# Nanobody variants at the surface of KaiB

The target is the bacterial circadian clock protein KaiB.

Target sequence: MYELYLFIAGDSPKSRQALANIQRLTEHHLAGRYTLTVVDIQQHPERAQEEGLIGVPMLLKKSPGLVRRLVGDLSDQERVLKALGLA

Starting nanobody, numbered sequentially along the chain: EVQLVESGGGLVQPGGSLTLSCAASGSIFSLLHMAWYRQAPGKKRELVAGIGPDGSTFYMDSVKGRFTISRDNAKNSVYLQMNSLRAEDTAVYYCAALDPWAPEQALYWGQGTLVTVSS

In silico complex, binder last:
């Protein structure tokens, strides 16, 4: 079971694109095997250090395996798949 | 390994301006995601602003419109221009970096530089 978080800072074109990209990718490769939680860090700035936030949008894979962080709109599917251990 | 050194902190009056700098070691600076955090006395460290390798930026609402983050890859440096400073901006400011290719992807941190906004 993949535990995934998408951190955003309010509503932005980059954040909307990142959400669409990760939703499409997880539906195709991880159907039924993931959770995805969207967190707006503007409301919870104290969580940024705890989760190692360096940019927004940011995908965080908390499990399985090594923690992975990807900043940006997640348009590079091969890079996202590699970070998730699926490529 | 990345080492980060902040500078430029000091005492400034409300409404004033200050520029912070963060110098990074190593040849991979252009690949790093960079951010500024700050920690006020008795509070948790909080994100302020960030800049990616592609130059894209983001700002937390508390500083948007007042602070500008920038990077100069030739100098291995990131900057935070702080304008219209308020007492609540008083904090130790930390530079942070992420190497997106590192196996463990922990943040690198500087030692911090103190900014005091006081009349």
């Amino acid at each position: 079971m993949y535990e995934l978080y998408l951190f955003i800072a309010g509503d932005s074109p980059k954040s909307r694109q990142a959400l669409a990209n990760i939703q499409r990718l997880t539906e195709h490769h991880l159907a039924g095997r993931y959770t995805l939680t969207v967190v707006d860090i503007q409301q919870h700035p104290e969580r940024a250090q705890e989760e190692g936030l360096i940019g927004v949008p940011m995908l965080l894979k908390k499990s399985p395996g090594l923690v992975r962080r990807l900043v940006g709109d997640l348009s590079d599917q091969e890079r996202v798949l590699k970070a998730l251990g699926l490529a | 390994e990345v080492q980060l050194v902040e500078s430029g902190g000091g005492l400034v009056q409300p409404g004033g301006s200050l520029t912070l700098s963060c110098a990074a070691s190593g040849s991979i600076f252009s690949l790093l995601h960079m951010a500024w955090y700050r920690q006020a006395p008795g509070k948790k460290r909080e994100l302020v602003a960030g800049i990616g390798p592609d130059g894209s930026t983001f700002y937390m609402d508390s500083v948007k419109g007042r602070f500008t983050i920038s990077r100069d890859n030739a100098k291995n440096s990131v900057y935070l221009q702080m304008n219209s400073l308020r007492a609540e901006d008083t904090a130790v400011y930390y530079c942070a970096a992420l190497d997106p290719w590192a196996p463990e992807q922990a943040l690198y941190w500087g030692q911090g530089t103190l900014v005091t906004v006081s009349s």

All structures and binding effects here come from a computer model, and none has been measured.

## The CDR2 contacts

Round 1 makes two mutations in the binder, F to L at position 58 and Y to A at position 59. F58 rests on target I54, G55 and V56, while Y59 hydrogen-bonds through its backbone to target Q42. If you make both, predicted binding drops sharply. The variant cannot be placed reliably on KaiB, and the two mutations' effects cannot be separated.

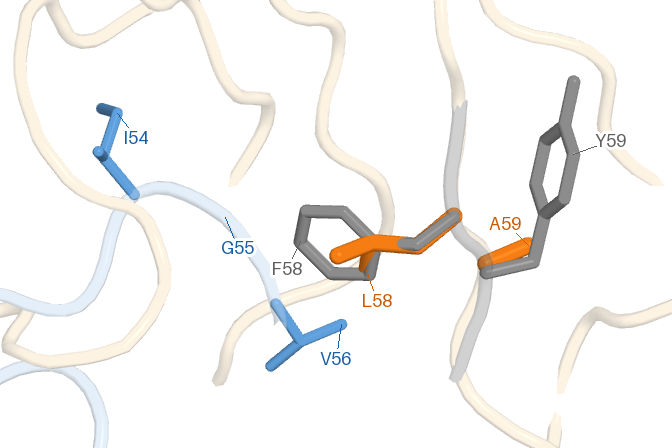
F to L at position 58 and Y to A at position 59, overlaid on the earlier pose, with old side chains gray, new ones orange and target I54, G55 and V56 blue. Each close-up shows one of several predicted models, with close polar atoms joined by dashes; the text counts only contacts that most of the models share.

Round 2 changes S to K at position 56, where the serine hydrogen-bonds to target K14. This variant is predicted to bind far less strongly than the running best, still the starting design. No dependable pose emerges, but repulsion between the lysines is a plausible cause.

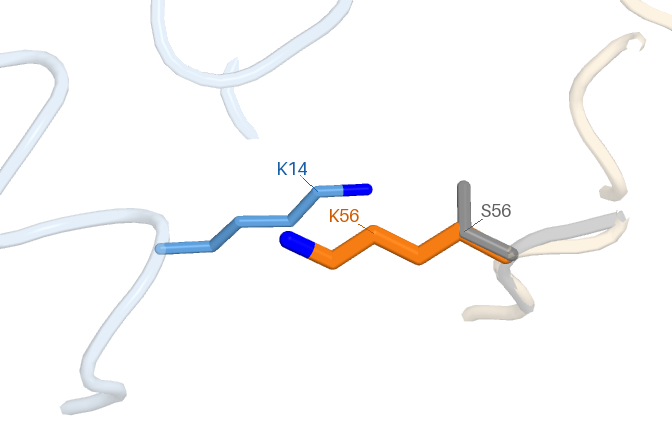
S to K at position 56, overlaid on the earlier pose beside target K14.

Round 3 makes D to K at position 54, whose aspartate forms a salt bridge with target K14. Put simply, the binder is expected to stick much less tightly. Its placement is uncertain, though reversing the charge probably turns an attraction into a repulsion.

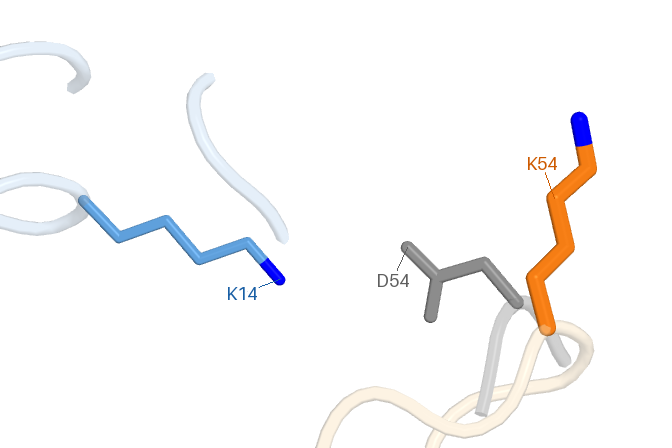
D to K at position 54, overlaid on the earlier pose beside target K14.

Round 4 combines S to I at position 56 with F to R at position 58, replacing the hydroxyl that meets target K14 and the ring over target I54 to V56. The computed effect on binding is strongly negative. There is no trustworthy pose; losing the hydrogen bond or putting a charge on a nonpolar patch could each be costly.

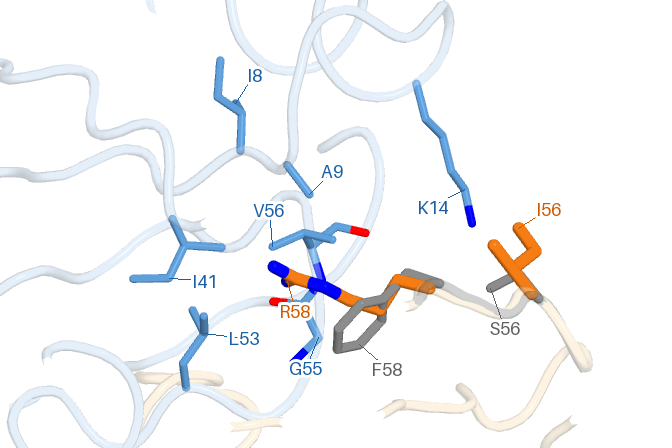
S to I at position 56 and F to R at position 58, overlaid on the earlier pose near target K14, G55 and V56.

## CDR2 alongside CDR3

Round 5 makes F to L at position 58, P to W at position 100 and P to E at position 103. F58 covers target I54 to V56, P100 grazes target R79, and the P103 backbone hydrogen-bonds to target R68. Together they seem to diminish predicted affinity. W100 lies against target L70 and R79, but L58 misses target I54, E103 only brushes R68, and binder R45 leaves target Q49. The losses apparently outweigh the new packing.

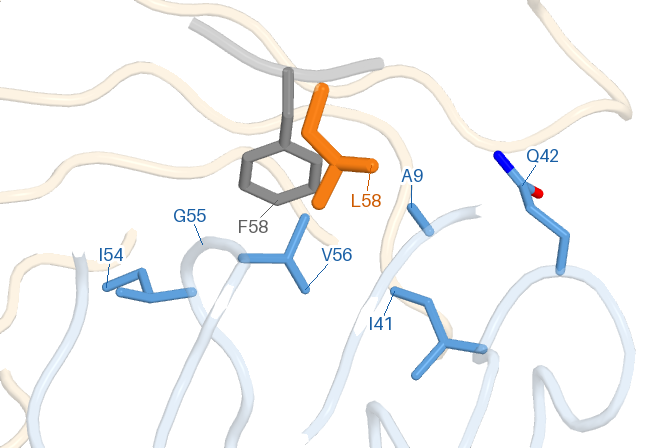
F to L at position 58, near target I54, G55 and V56.

Round 6 tries F to I at position 58 and Y to K at position 59, the residues meeting target I54 to V56 and Q42, respectively. If you make these, modelled binding falls steeply. With no reliable structure, I can only suggest that a branched side chain substitutes poorly for the flat ring.

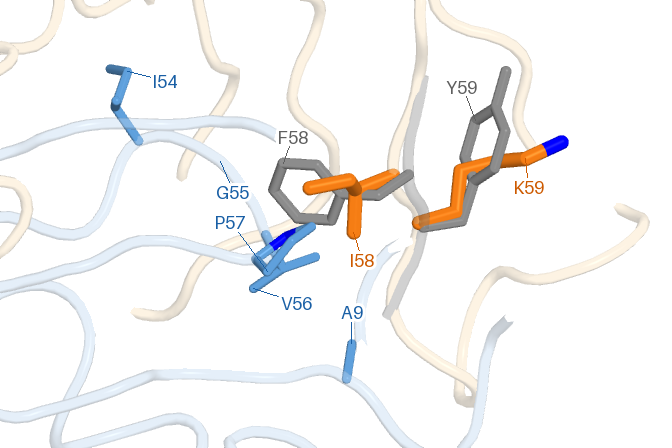
F to I at position 58 and Y to K at position 59, overlaid on the earlier pose near target A9 and I54 to P57.

Round 7 changes only the ring over target I54 to V56, with F to H at position 58. The variant is predicted to bind far less strongly than the running best. Its pose is unresolved, but the loss belongs to this position alone, suggesting that a smaller, more polar ring does not satisfy the patch.

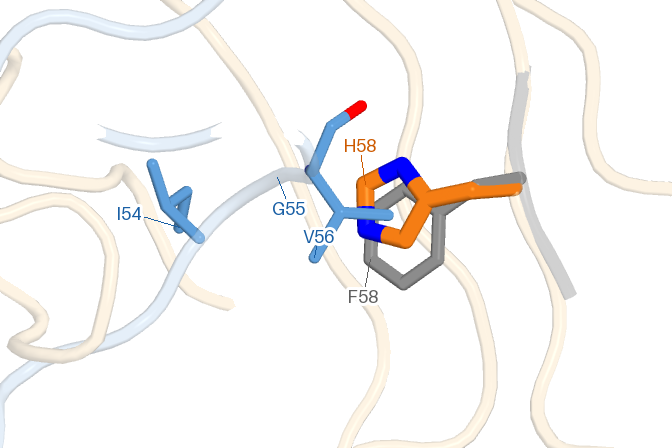
F to H at position 58, overlaid on the earlier pose by target I54, G55 and V56.

Round 8 combines D to S at position 54, F to L at position 58 and L to Y at position 107. Binder D54 pairs with target K14, F58 covers target I54 to V56, and L107 touches target G52 and I54. In short, the modelled binder sticks far less tightly. No convincing pose remains, although losing the salt bridge and ring together is a likely burden. The starting design stays the running best.

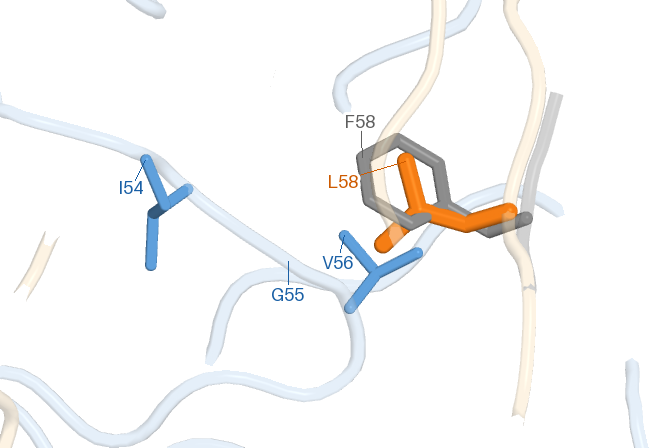
F to L at position 58, overlaid on the earlier pose by target I54, G55 and V56.

## Around target I54 and the R68 to V71 strand

Round 9 makes H to S at position 33, P to Y at position 103 and L to V at position 107. H33 sits against target I54 and V71, the P103 backbone bonds to target R68, and L107 meets target G52 and I54. The predicted effect on binding is positive, and all three carry forward. S33 now only skims its partners, Y103 keeps the backbone bond, and V107 retains just I54. These contacts do not explain the gain.

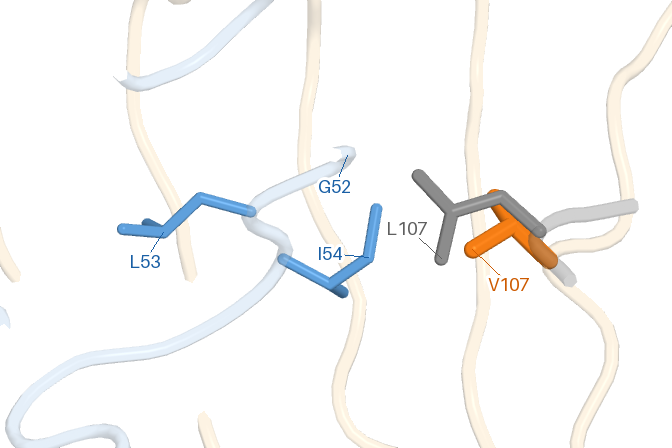
L to V at position 107, beside target G52, L53 and I54.

Round 10 tries S to Y at position 33, which skims target I54 and V71, and Y to E at position 103, whose backbone bonds to target R68. The pair appears to lower computed affinity. Y33 presses against I54 and V71 and E103 keeps the bond, but binder Y59 loses target Q42 and V107 loses target I54. The bulky tyrosine may shift the binder, though the glutamate could also contribute.

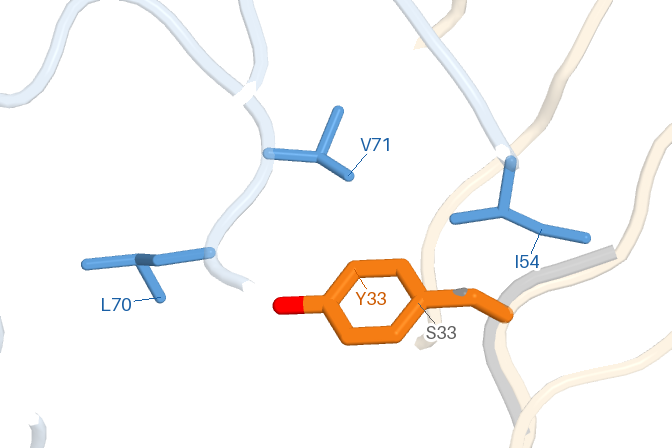
S to Y at position 33 near target I54, L70 and V71, with the old binder overlaid on the new pose.

Round 11 changes L to Q at position 98, where leucine touches target I54 and R69. If you make this mutation, predicted binding stays about the same, and the running best keeps leucine. Q98 holds on to I54 but not R69, while binder R45 and Y103 lose their links to target Q49 and R68. Those contacts may matter little.

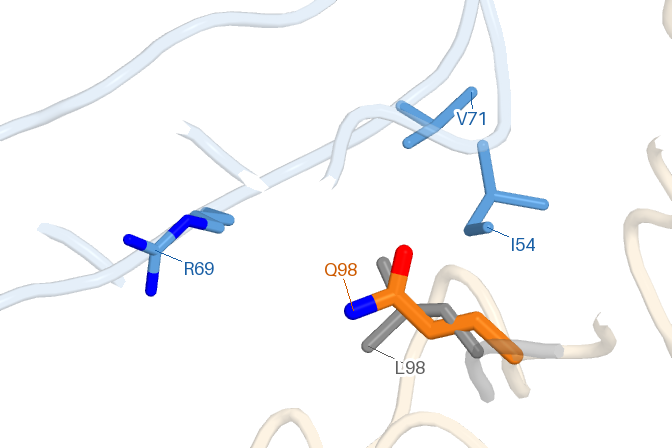
L to Q at position 98, near target I54, R69 and V71.

Round 12 makes D to Y at position 54, L to V at position 98 and Y to R at position 103. On the target, the aspartate pairs with K14, the leucine touches I54 and R69, and the tyrosine backbone bonds to R68. The variant is computed to bind much less strongly than the running best. Y54 finds no lasting partner, V98 keeps I54, and R103 scarcely reaches R68. I suspect the lost salt bridge, given round 3, but it is not isolated here.

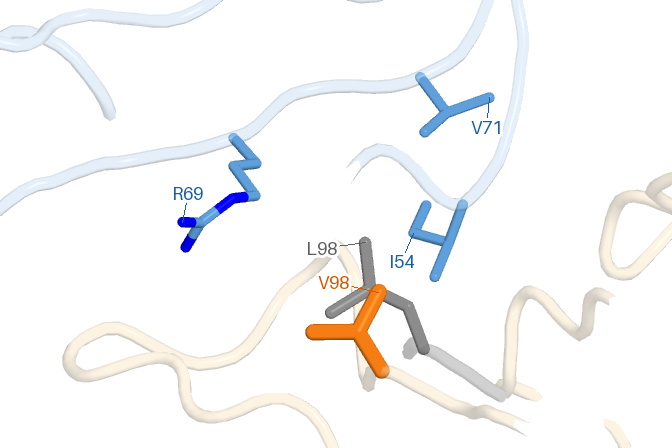
L to V at position 98, near target I54, R69 and V71.

Round 13 introduces F to I at position 58, A to I at position 97 and Y to I at position 103. F58 covers target I54 to V56, A97 just reaches target I54, and the Y103 backbone bonds to target R68. Simply put, the binder is predicted to hold far less tightly. Its position is too uncertain to read contacts; loss of the F58 ring and crowding at 97 are both candidates.

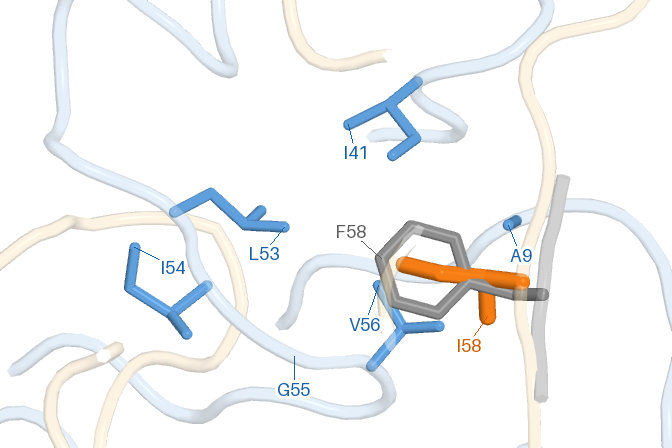
F to I at position 58, overlaid on the earlier pose near target A9, I41 and L53 to V56.

Round 14 makes S to H at position 33 and Q to W at position 105. S33 lightly touches target I54 and V71, while Q105 lies against target R69 and hydrogen-bonds to its backbone. The modelled effect on binding is positive, and both join the running best. H33 settles against V71, yet W105 only grazes R69, and binder R45, L98 and Y103 lose contacts with target Q49, R69 and R68, respectively. Better cover of V71 may help, but the contacts give no clear explanation.

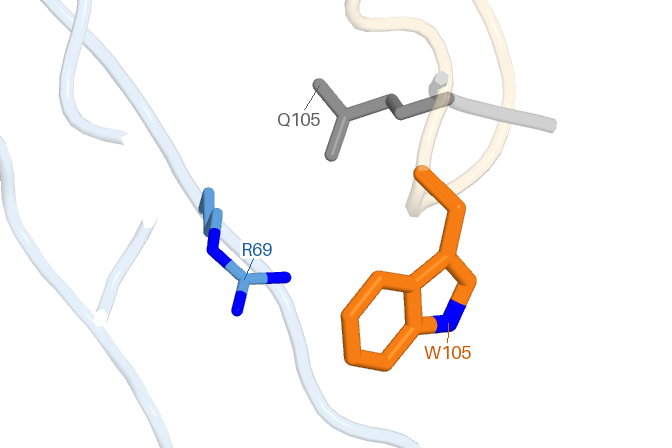
Q to W at position 105 beside target R69, with the old binder overlaid on the new pose.

Round 15 changes A to V at position 97, which is in marginal contact with target I54. This seems to diminish predicted affinity greatly. V97 touches I54 just as lightly, so the contacts do not account for it. Perhaps a branched side chain disturbs the base of CDR3, which would also fit the isoleucine in round 13.

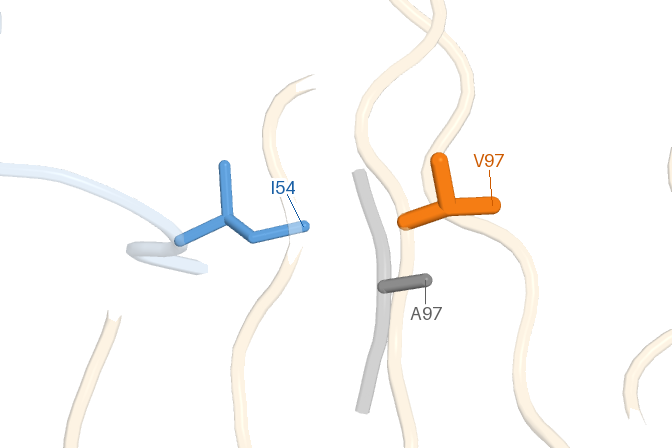
A to V at position 97, beside target I54.

## The patch under binder position 58

Round 16 pairs F to W at position 58 with Y to L at position 59. In the running best, F58 touches target A9 as well as I54 to V56, and the Y59 backbone bonds to target Q42. If you make both, expected binding goes down. L59 preserves the bond, while W58 gains target L53 but loses A9 and G55. The larger ring may fit less snugly over the glycine.

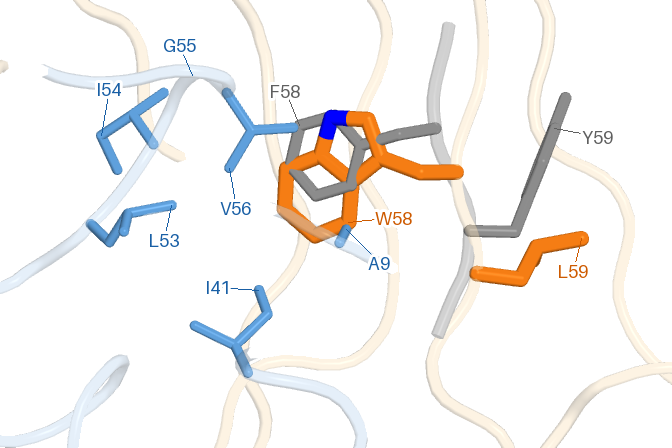
F to W at position 58 and Y to L at position 59, near target A9, I41 and L53 to V56.

Round 17 alters the same contacts, with F to R at position 58 and Y to W at position 59. This variant is predicted to bind far more weakly than the running best. It has no well-defined pose, but as in round 4, arginine is probably a poor match for the nonpolar surface.

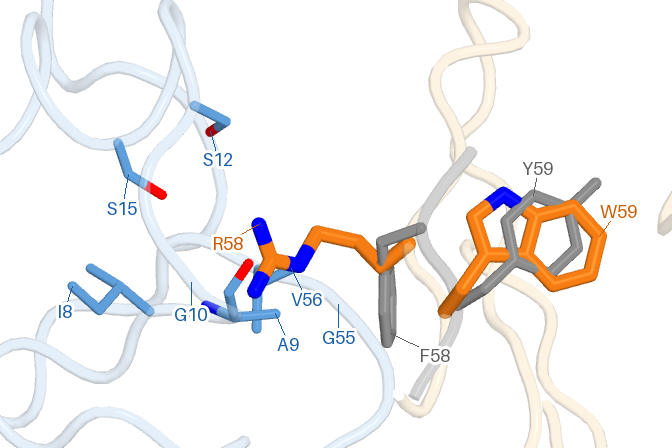
F to R at position 58 and Y to W at position 59, overlaid on the earlier pose near target A9, G55 and V56.

## CDR3 and target R79

Round 18 makes P to E at position 100, where proline only grazes target R79. Put simply, the binder is predicted to stick more tightly, and the mutation is kept. E100 forms a salt bridge with R79, and this pairing of opposite charges is the likely source of the gain.

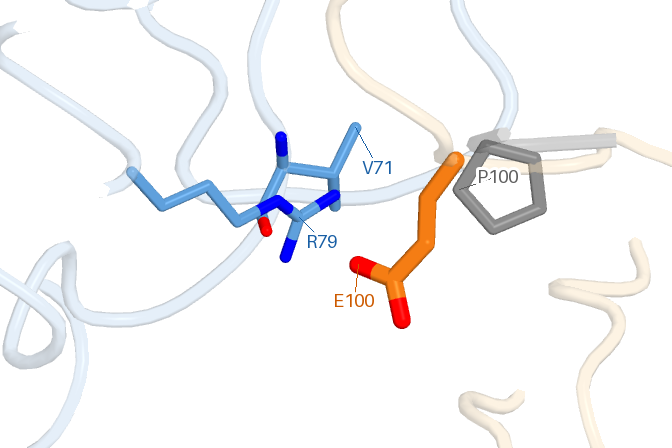
P to E at position 100, near target V71 and R79.

Round 19 combines L to N at position 31, W to E at position 101 and W to Q at position 105. L31 has no consistent target contact, W101 brushes target R79, and W105 by now lies across target M58, R69 and V71. The combination seems to reduce modelled affinity. N31 remains unengaged, E101 forms a salt bridge with R79, and Q105 touches target R68 and R69, bonding to the latter's backbone. Packing shifts around binder H33, Y37 and L47, and D54 loses its bridge to target K14. That loss and the missing W105 ring may outweigh the new polar contacts.

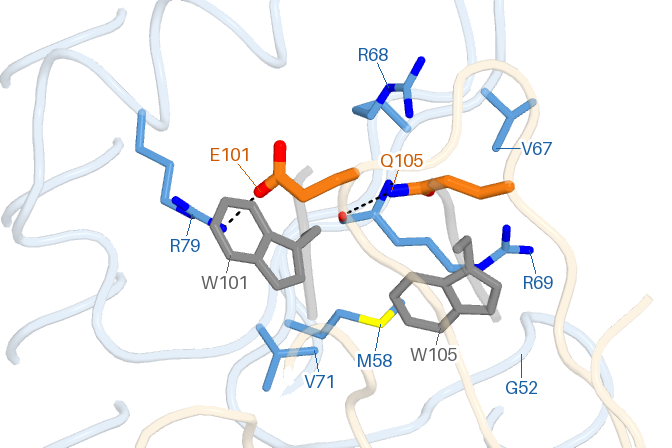
W to Q at position 105 and W to E at position 101, near target M58, R68, R69, V71 and R79.

## The interface as a whole

The overall best is the round 18 design, predicted to bind far better than the start. It carries P to E at position 100, P to Y at position 103, Q to W at position 105 and L to V at position 107, with position 33 back at histidine.

Final sequence: EVQLVESGGGLVQPGGSLTLSCAASGSIFSLLHMAWYRQAPGKKRELVAGIGPDGSTFYMDSVKGRFTISRDNAKNSVYLQMNSLRAEDTAVYYCAALDEWAYEWAVYWGQGTLVTVSS

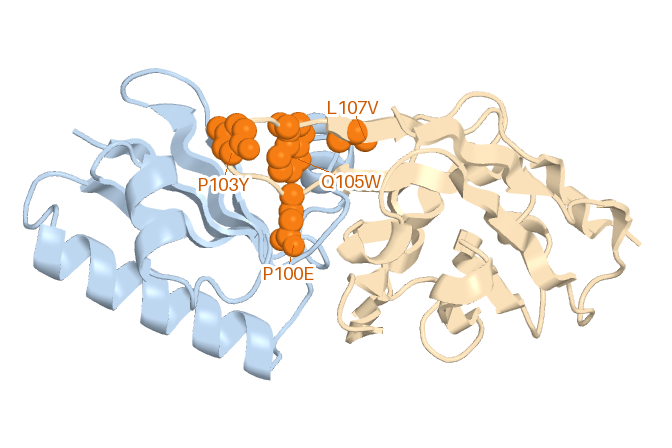
The final complex, with KaiB pale blue, the binder pale orange and side chains that differ from the start as orange spheres.

The predictions favor a nonpolar surface around target I54, supplied by binder A35, F58, L98 and V107. Phenylalanine is preferred at 58, since every variant replacing it fares worse, although only histidine is tested alone. Position 97 appears to need a small residue, whereas 98 tolerates glutamine. H33 and W105 cover the target strand at V71, but their benefit is seen only jointly, as is that of Y103 and V107, which arrive with a third mutation. Binder Y37, L47, M60 and D61 add framework contacts whose importance is untested.

For the charged sites, the predictions favor acids facing KaiB's basic residues: binder D54 at target K14, supported by the S56 hydroxyl, and binder E100 at target R79. They argue against lysine at binder positions 54 and 56, branching at 97, and giving up the F58 ring or the K14 salt bridge in exchange for contacts elsewhere.